The target is a DUF1653 domain-containing protein from Burkholderiales.

Target sequence: MMASRSPEDAMQPTPARRYRHYKGGEYEWLCEATYEPDPTVRMTVYRAAANGTVWVRPSAMFHEMVEVDGRQVPRFAPID

Starting antibody Fv, with VH and VL each numbered sequentially: VH: QVQLTESGPGLVAPSQSLSITCTVSGFSLTIYGVHWVRQPPGKGLEWLVVILFFDEKVYNSALKSRLSISKDNSKSQVFLKMNSLQTDDTAMYYCARSGTRPYWGQGTTLTVSS VL: DIELTQSPATLSVTPGDSVSLSCRASQSIDNFLHWYQQKSHESPRLLIKYANQLASGIPSRFSGSGSGTDFTLSINSVETEDFGMYFCQQFRDPLLTFGGGTKLEIK

Folding the sequences together gives this model.
Amino acid sequence: MMASRSPEDAMQPTPARRYRHYKGGEYEWLCEATYEPDPTVRMTVYRAAANGTVWVRPSAMFHEMVEVDGRQVPRFAPID
Amino acid sequence: QVQLTESGPGLVAPSQSLSITCTVSGFSLTIYGVHWVRQPPGKGLEWLVVILFFDEKVYNSALKSRLSISKDNSKSQVFLKMNSLQTDDTAMYYCARSGTRPYWGQGTTLTVSS
Amino acid sequence: DIELTQSPATLSVTPGDSVSLSCRASQSIDNFLHWYQQKSHESPRLLIKYANQLASGIPSRFSGSGSGTDFTLSINSVETEDFGMYFCQQFRDPLLTFGGGTKLEIK
């Protein structure tokens, strides 16, 4: 039995399941977690498609825009 | 054993800049963020800015144009700068570690006066 | 921004009275709320963490309750050292906010 989201909290939409990093490489979004030392920080957990390794970084950093050749692009861009 | 200590100039003239240092001990700036909060005399607490463990910074939007924050993880220091001081910037300035168990510094008083 | 509204602004009591202070959030903050006591010319003192967990060294006459948007700090049998300001503070996100405070004063 899977636990459902609480209806009172107006749960955030689930992010896209797959992403492309701006330096190349594809990743699968796995989940979001709370950073225990500082609960104001959410962490994104994701898997590299190339070798199956699992990584974590702050969700703000996962979703941020970065500058590449004078353009703002997503660090991780959603893909279908 | 967790301690935060603010160090600042005490008295500054209007239009000048404030520089305050928060020196921390008993925890790592690579794990915890540090916030700055001020309290004008007889008034409530106003949150100013945070620098998070991964160097992300979030500013009070009303003050963002005048604030900057940085840190040196190896020296266990956080630096706050505020430009264009006015008399209503007179307050007690605190640095604090928030999160699972918050800790506050003793505060340092800033008076902005000619 | 998540707004915190504290009520009442002032609460005048006699030592030995039991009181409750209210903090209401403009949106759900789950249990990500701390309560502080602040006496004149001092930094805030942590009383309650995570809405209902008594902080180390805090007397058991203090307790907290609530989750979501409505929170209560209770003081059972107020003592003379309890007079001062009480603030709630949310930490649901990095943009911290504080309630305006409740002043607990002697009647």

All structures here, and all verdicts on whether a change strengthens, weakens or maintains binding, come from computation rather than measurement.

The first mutant is VH T30V + L52K. VH T30 grazes target Y35, and VH L52 rests against target V41. The predicted effect is strongly negative, so the starting design remains the baseline. The mutant cannot be placed reliably on the target. A charged lysine is probably a poor partner for the nonpolar valine, although the two swaps are not tested separately.

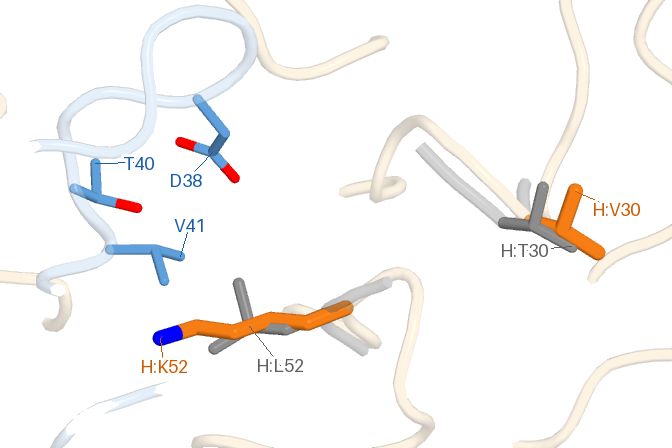
VH T30V + L52K overlaid on the baseline pose near target D38, T40 and V41, with old side chains gray, new ones orange and target residues blue. Here and below, any dashes link polar atoms that lie close in one sampled model; the text follows the consensus of the predictions, so the two can differ.

In VH I31L + VL L96H, the outgoing isoleucine lies against target P37 and makes a backbone hydrogen bond to target Y35, while the leucine only brushes target T40. Computed binding goes down. VH L31 keeps the hydrogen bond but loses P37, and VL H96 stays marginal. Moving the side chain's branch point may spoil the fit against the proline ring.

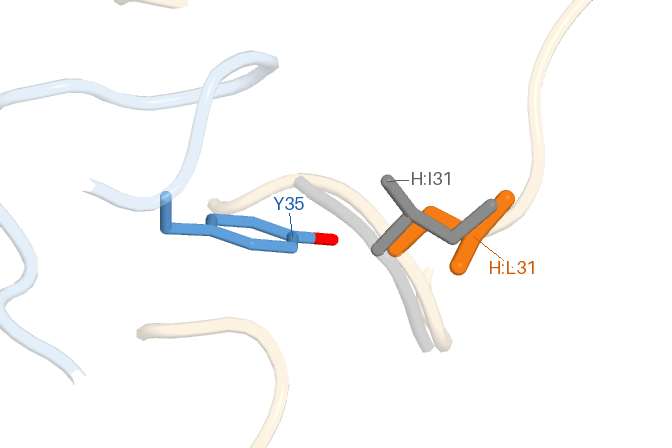
VH I31L beside target Y35, with the old binder overlaid on the new pose.

VH L52I + VL P94D changes the residues that meet target V41 and T40, respectively. Computed binding falls steeply, and no dependable complex emerges. Isoleucine is as hydrophobic as leucine, so any harm it does is likely a matter of shape. The aspartate could also be responsible, since it brings negative charge toward an already acidic loop.

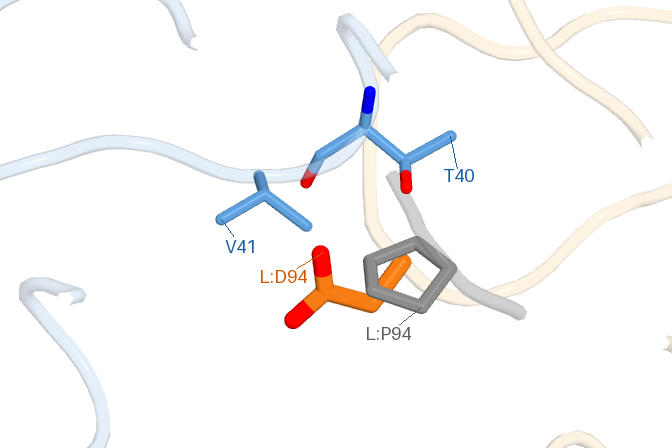
VL P94D overlaid on the baseline pose, next to target T40 and V41.

Next comes VH G33Y + L52G + E56W + VL D93L. VH G33 skims target D38, VH L52 covers target V41, VH E56 sits near the like-charged target E64, and VL D93 brushes target T40. The predicted effect is large and negative, with the binding mode left uncertain. Glycine removes the side chain that covers V41, and tyrosine may not fit where a glycine already reaches the target.

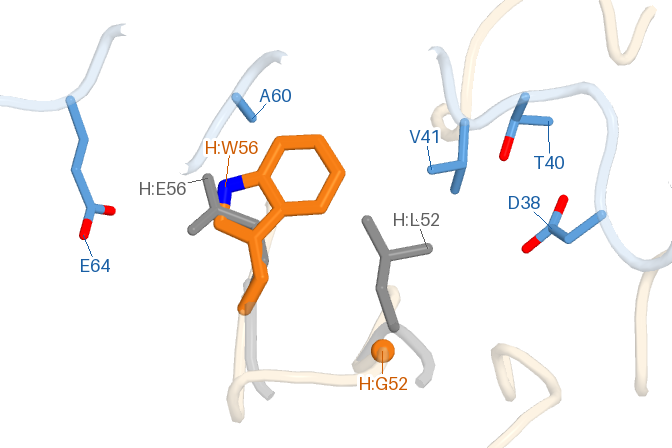
VH E56W and L52G overlaid on the baseline pose, with target D38, T40, V41, A60 and E64.

VH F54R + VL L96W replaces a ring nestled among target V41, P58 and M61, along with the leucine at the edge of target T40. Computed binding drops sharply. No reliable structure is available to inspect, but arginine plausibly suits this nonpolar patch badly, and the bulky tryptophan may add crowding.

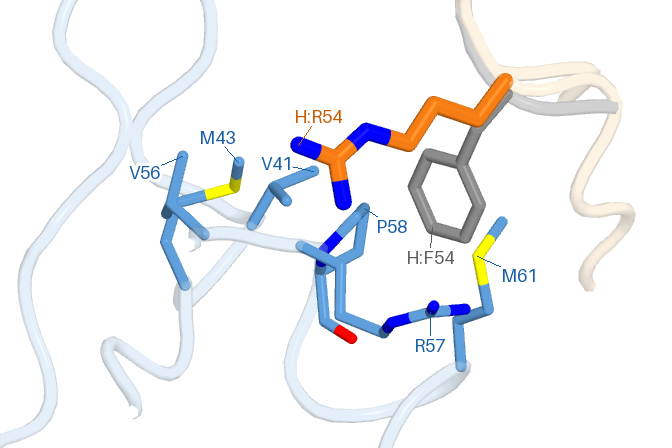
VH F54R overlaid on the baseline pose, among target residues including V41, P58 and M61.

VL D93N + L95K alters the third light-chain loop, where D93 lightly touches target T40 and L95 has no lasting contact. Computed binding goes up, and both swaps enter the baseline. VL N93 still only brushes T40 and VL K95 stays clear of the target, so contacts do not explain the gain. Removing a negative charge and adding a positive one may suit a loop carrying target E36 and D38.

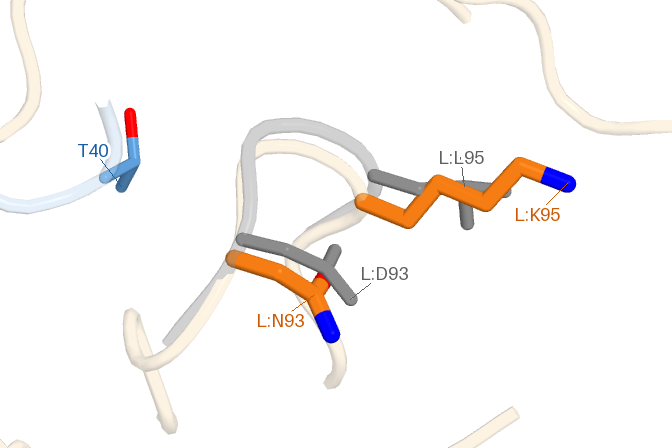
VL D93N + L95K, shown with target T40.

The following mutant is VH Y32L + VL F32L + N93L + L96Y. VH Y32 leans on target P37 and VL F32 on target P39, while VL N93 and L96 graze target T40. The predicted effect is negative. The pose moves: VH L32 still reaches P37 and VL L93 still grazes T40, but VL L32 and Y96 are out of contact. VH T100 trades its hydrogen bond to the target E36 backbone for contact with P39, and VH S98 bonds to target D38. Aromatic rings stack well on proline, so losing them may cost more than the new contacts return.

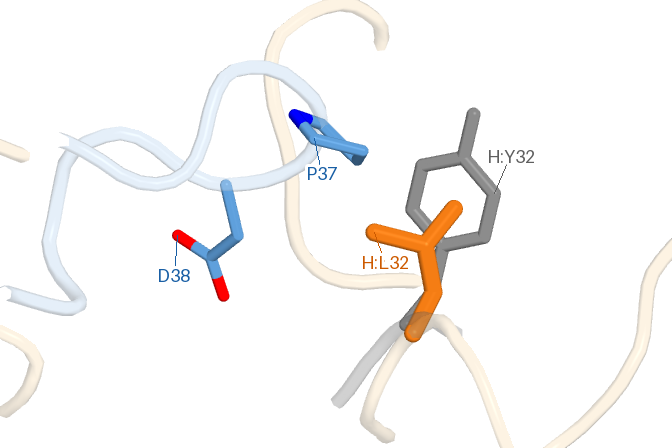
VH Y32L beside target P37 and D38.

VH I31E + VL F91A swaps the isoleucine that engages target Y35 and P37 and a phenylalanine lying against target P39. Computed binding goes down a long way. VH E31 disengages, and VL A91 only skims P39 and target T40. VH Y32 loses P37, VH F54 loses a contact with target A60 present in this baseline, and VH T100 loses its bond to target E36. New contacts from VH S98 to target D38 and from VH T100 to P39 evidently do not make up for weaker cover on both prolines.

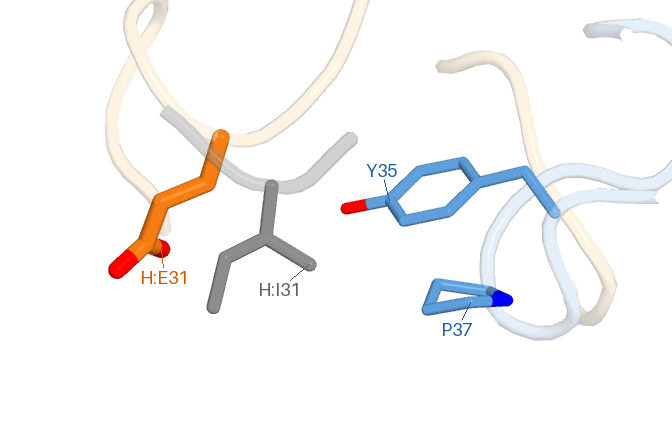
VH I31E with target Y35 and P37.

In VH F54I + T100Y + VL P94L + L96S, the VH residues being replaced occupy the patch around target P58 and bond to the target E36 backbone, respectively. The VL proline contacts target T40, and the leucine brushes it. The predicted effect is heavily negative, and the complex is poorly defined. Isoleucine may cover the patch less well than a ring, though any of the swaps could contribute.

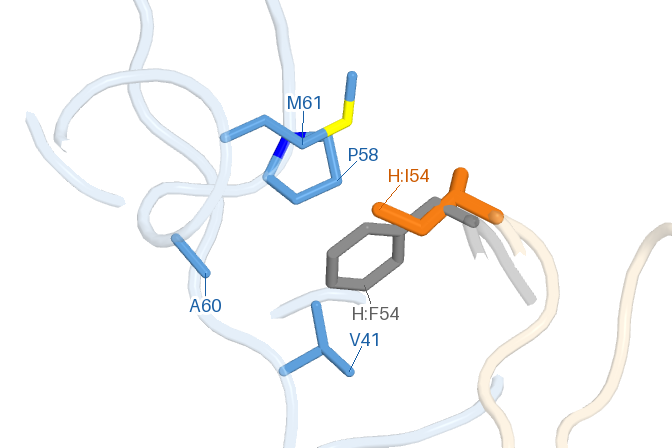
VH F54I overlaid on the baseline pose, facing target V41, P58, A60 and M61.

VH G33Y + F53V + T100R + VL N93H changes the ring against target Y35 (VH F53), the hydrogen bond partner of target E36 (VH T100), and residues grazing target D38 and T40 (VH G33 and VL N93). Computed binding plunges, leaving no trustworthy pose. Lost aromatic contact or crowding at VH 33 could explain it. Adding an arginine near the acidic loop is clearly not enough to offset the damage.

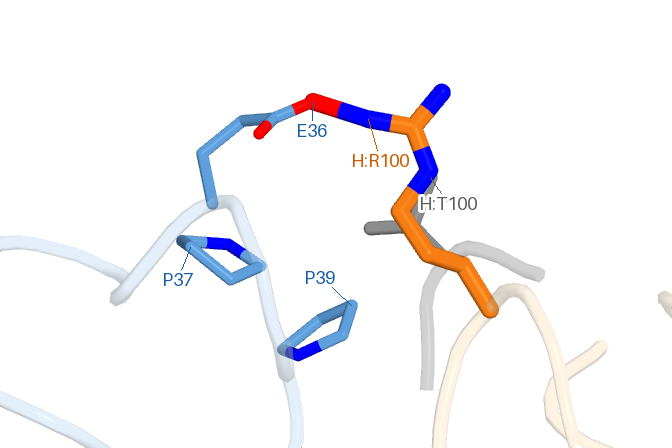
VH T100R near target E36, P37 and P39.

VH I31E + VL P94A again replaces the partner of target Y35 and P37, now together with the proline against target T40. The predicted effect is negative. VH E31 once more loses its contacts and VL A94 scarcely reaches T40, although VH F53 picks up target V41. The repeated disengagement suggests that glutamate is unsuitable here, perhaps because it lacks a nonpolar surface for P37 and is repelled by nearby acids.

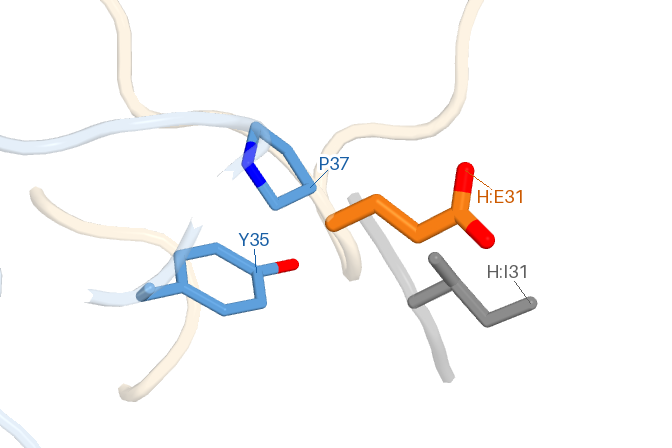
VH I31E, shown against target Y35 and P37.

VH E56K + V58Y replaces the glutamate near target E64 and a valine with no persistent contact. Computed binding rises, and the baseline takes on both swaps. VH K56 forms no stable salt bridge, and VH Y58 just reaches target A60. Relief of charge repulsion is a likely explanation, with a possible contribution from the tyrosine.

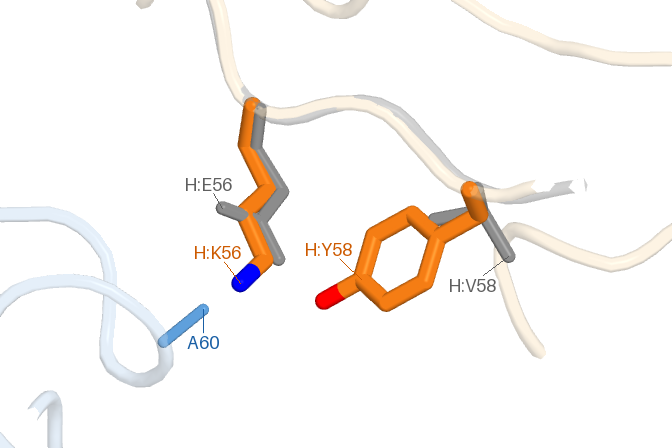
VH V58Y + E56K, shown with target A60.

The next mutant is VH F54W + T100H + VL N52S + P94A. VH F54 lies across target V41, P58, A60 and M61, and VH T100 bonds to the target E36 backbone. VL N52 is out of contact, and VL P94 meets target T40. The predicted effect is positive, so all four swaps are carried forward. VH W54 holds V41, P58 and M61, while VH H100 keeps the hydrogen bond and adds contact with target P39. VL S52 remains out of contact and VL A94 only brushes T40. VL F91 gains T40 as VL F32 loses P39. The larger VH rings may cover the surface more fully.

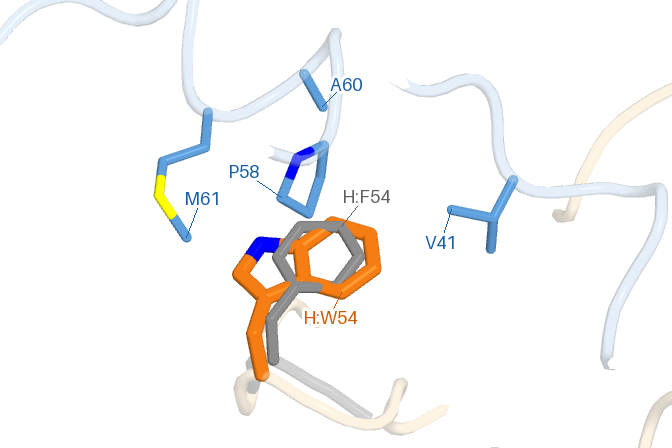
VH F54W among target V41, P58, A60 and M61.

VH I31V + F53Q shortens the residue at target Y35 and P37 and replaces the ring against target Y35 and P58. Computed binding goes down substantially. In a shifted pose, VH V31 preserves the isoleucine's contacts. VH Q53 still meets Y35 and gains a hydrogen bond to target D38, but it gives up P58, and VH L52 loses target V41. Glutamine is the likelier cause, since a new hydrogen bond need not repay the loss of nonpolar contact.

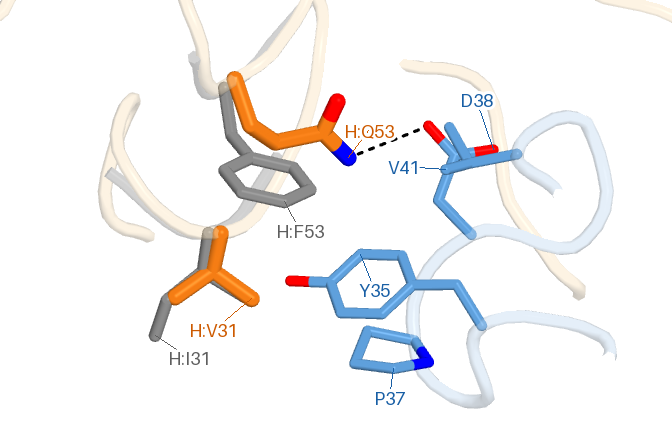
VH F53Q + I31V near target Y35, P37, D38 and V41, with the old binder overlaid on the new pose.

VH W54F + H100T restores the original residues in place of the tryptophan on target V41, P58 and M61 and the histidine at target E36 and P39. The predicted effect is negative. The pose shifts, with VH F54 regaining target A60. VH T100 keeps the E36 bond and adds a backbone hydrogen bond to target P37, but P39 is released, and VL F91 loses target T40. Because VL S52 and A94 are still present, this comparison supports the tryptophan and histidine as a pair, without showing which matters more.

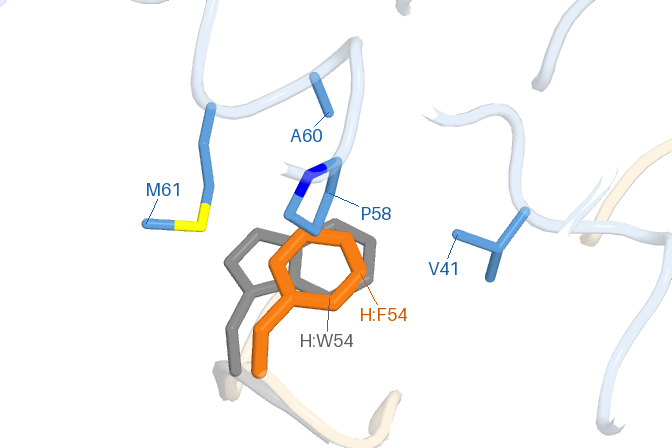
VH W54F at target V41, P58, A60 and M61, with the old binder overlaid on the new pose.

In VH Y32W + F53L + Y58T + S98L, Y32 starts out against target P37, F53 against target Y35 and P58, and Y58 at the fringe of target A60. VH S98 hydrogen-bonds to target D38 in this baseline. Computed binding declines severely, and the arrangement of the complex is uncertain. Leucine can supply neither the serine's hydroxyl nor the phenylalanine's flat face, and either loss may matter.

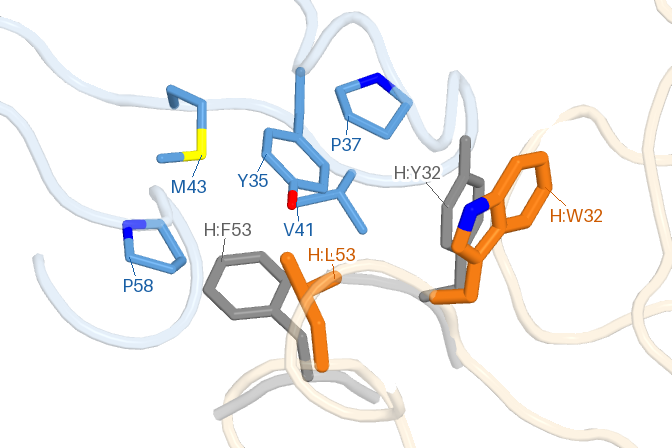
VH F53L and Y32W overlaid on the baseline pose, with target Y35, P37, V41, M43 and P58.

VH I31V + Y32D + L52D + VL R92S changes the VH residues around target Y35, P37 and V41, plus an arginine with no regular contact. The predicted effect is strongly negative, and no credible pose results. The aspartates probably do most of the harm, replacing nonpolar contact surfaces with negative charge near an acidic loop.

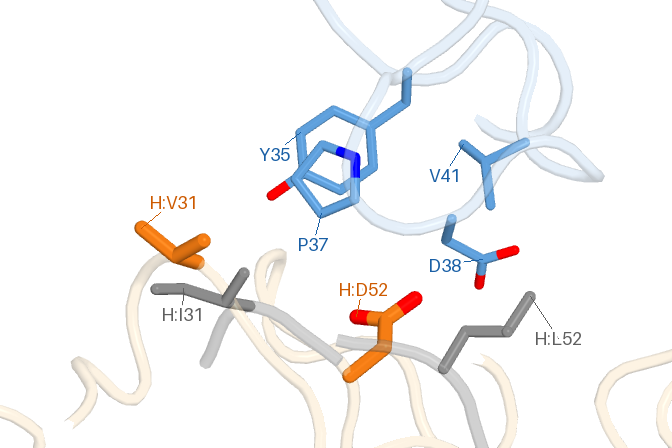
VH I31V and L52D near target Y35, P37, D38 and V41.

The best design is the last baseline, carrying VH F54W + E56K + V58Y + T100H and VL N52S + D93N + P94A + L95K. Its computed binding is far above that of the starting design, and its interface is modelled with confidence.

Final sequence: VH: QVQLTESGPGLVAPSQSLSITCTVSGFSLTIYGVHWVRQPPGKGLEWLVVILFWDKKYYNSALKSRLSISKDNSKSQVFLKMNSLQTDDTAMYYCARSGHRPYWGQGTTLTVSS VL: DIELTQSPATLSVTPGDSVSLSCRASQSIDNFLHWYQQKSHESPRLLIKYASQLASGIPSRFSGSGSGTDFTLSINSVETEDFGMYFCQQFRNAKLTFGGGTKLEIK

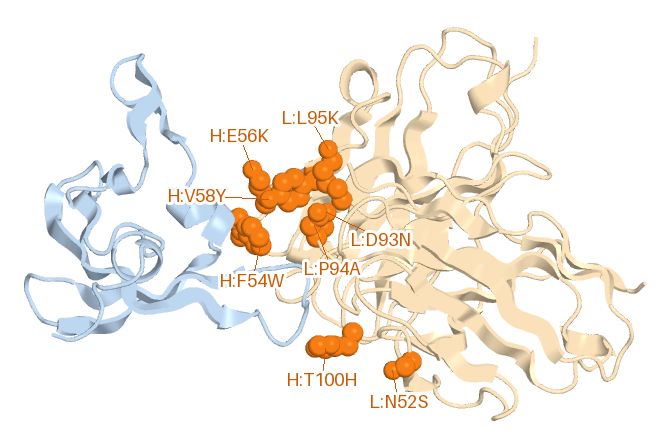
The final complex, with the target pale blue, the binder pale orange and side chains that differ from the start as orange spheres.

The predictions favor a binder that covers the nonpolar parts of the target loop from Y35 to V41 and the adjoining patch at P58 and M61. Target P37 is served by a beta-branched hydrophobic residue at VH 31, which also makes a backbone hydrogen bond to target Y35, and by tyrosine at VH 32. Target V41 is met by leucine at VH 52, and every mutant that replaces this leucine fares badly, though always alongside other swaps. Aromatic rings are favored at VH 53 against target Y35 and P58, at VH 54 across target V41, P58 and M61, and at VL 91 against target P39 and T40. The preferred pairing is tryptophan at VH 54 with histidine at VH 100, which bonds to the target E36 backbone while covering P39. A small hydroxyl at VH 98 complements target D38.

Around the rim, the predictions favor neutral or positive residues over acids, as at VH 56 and VL 93. They argue against charges on the nonpolar contacts, against shrinking the aromatic rings, and, more tentatively, against bulk at VH 33.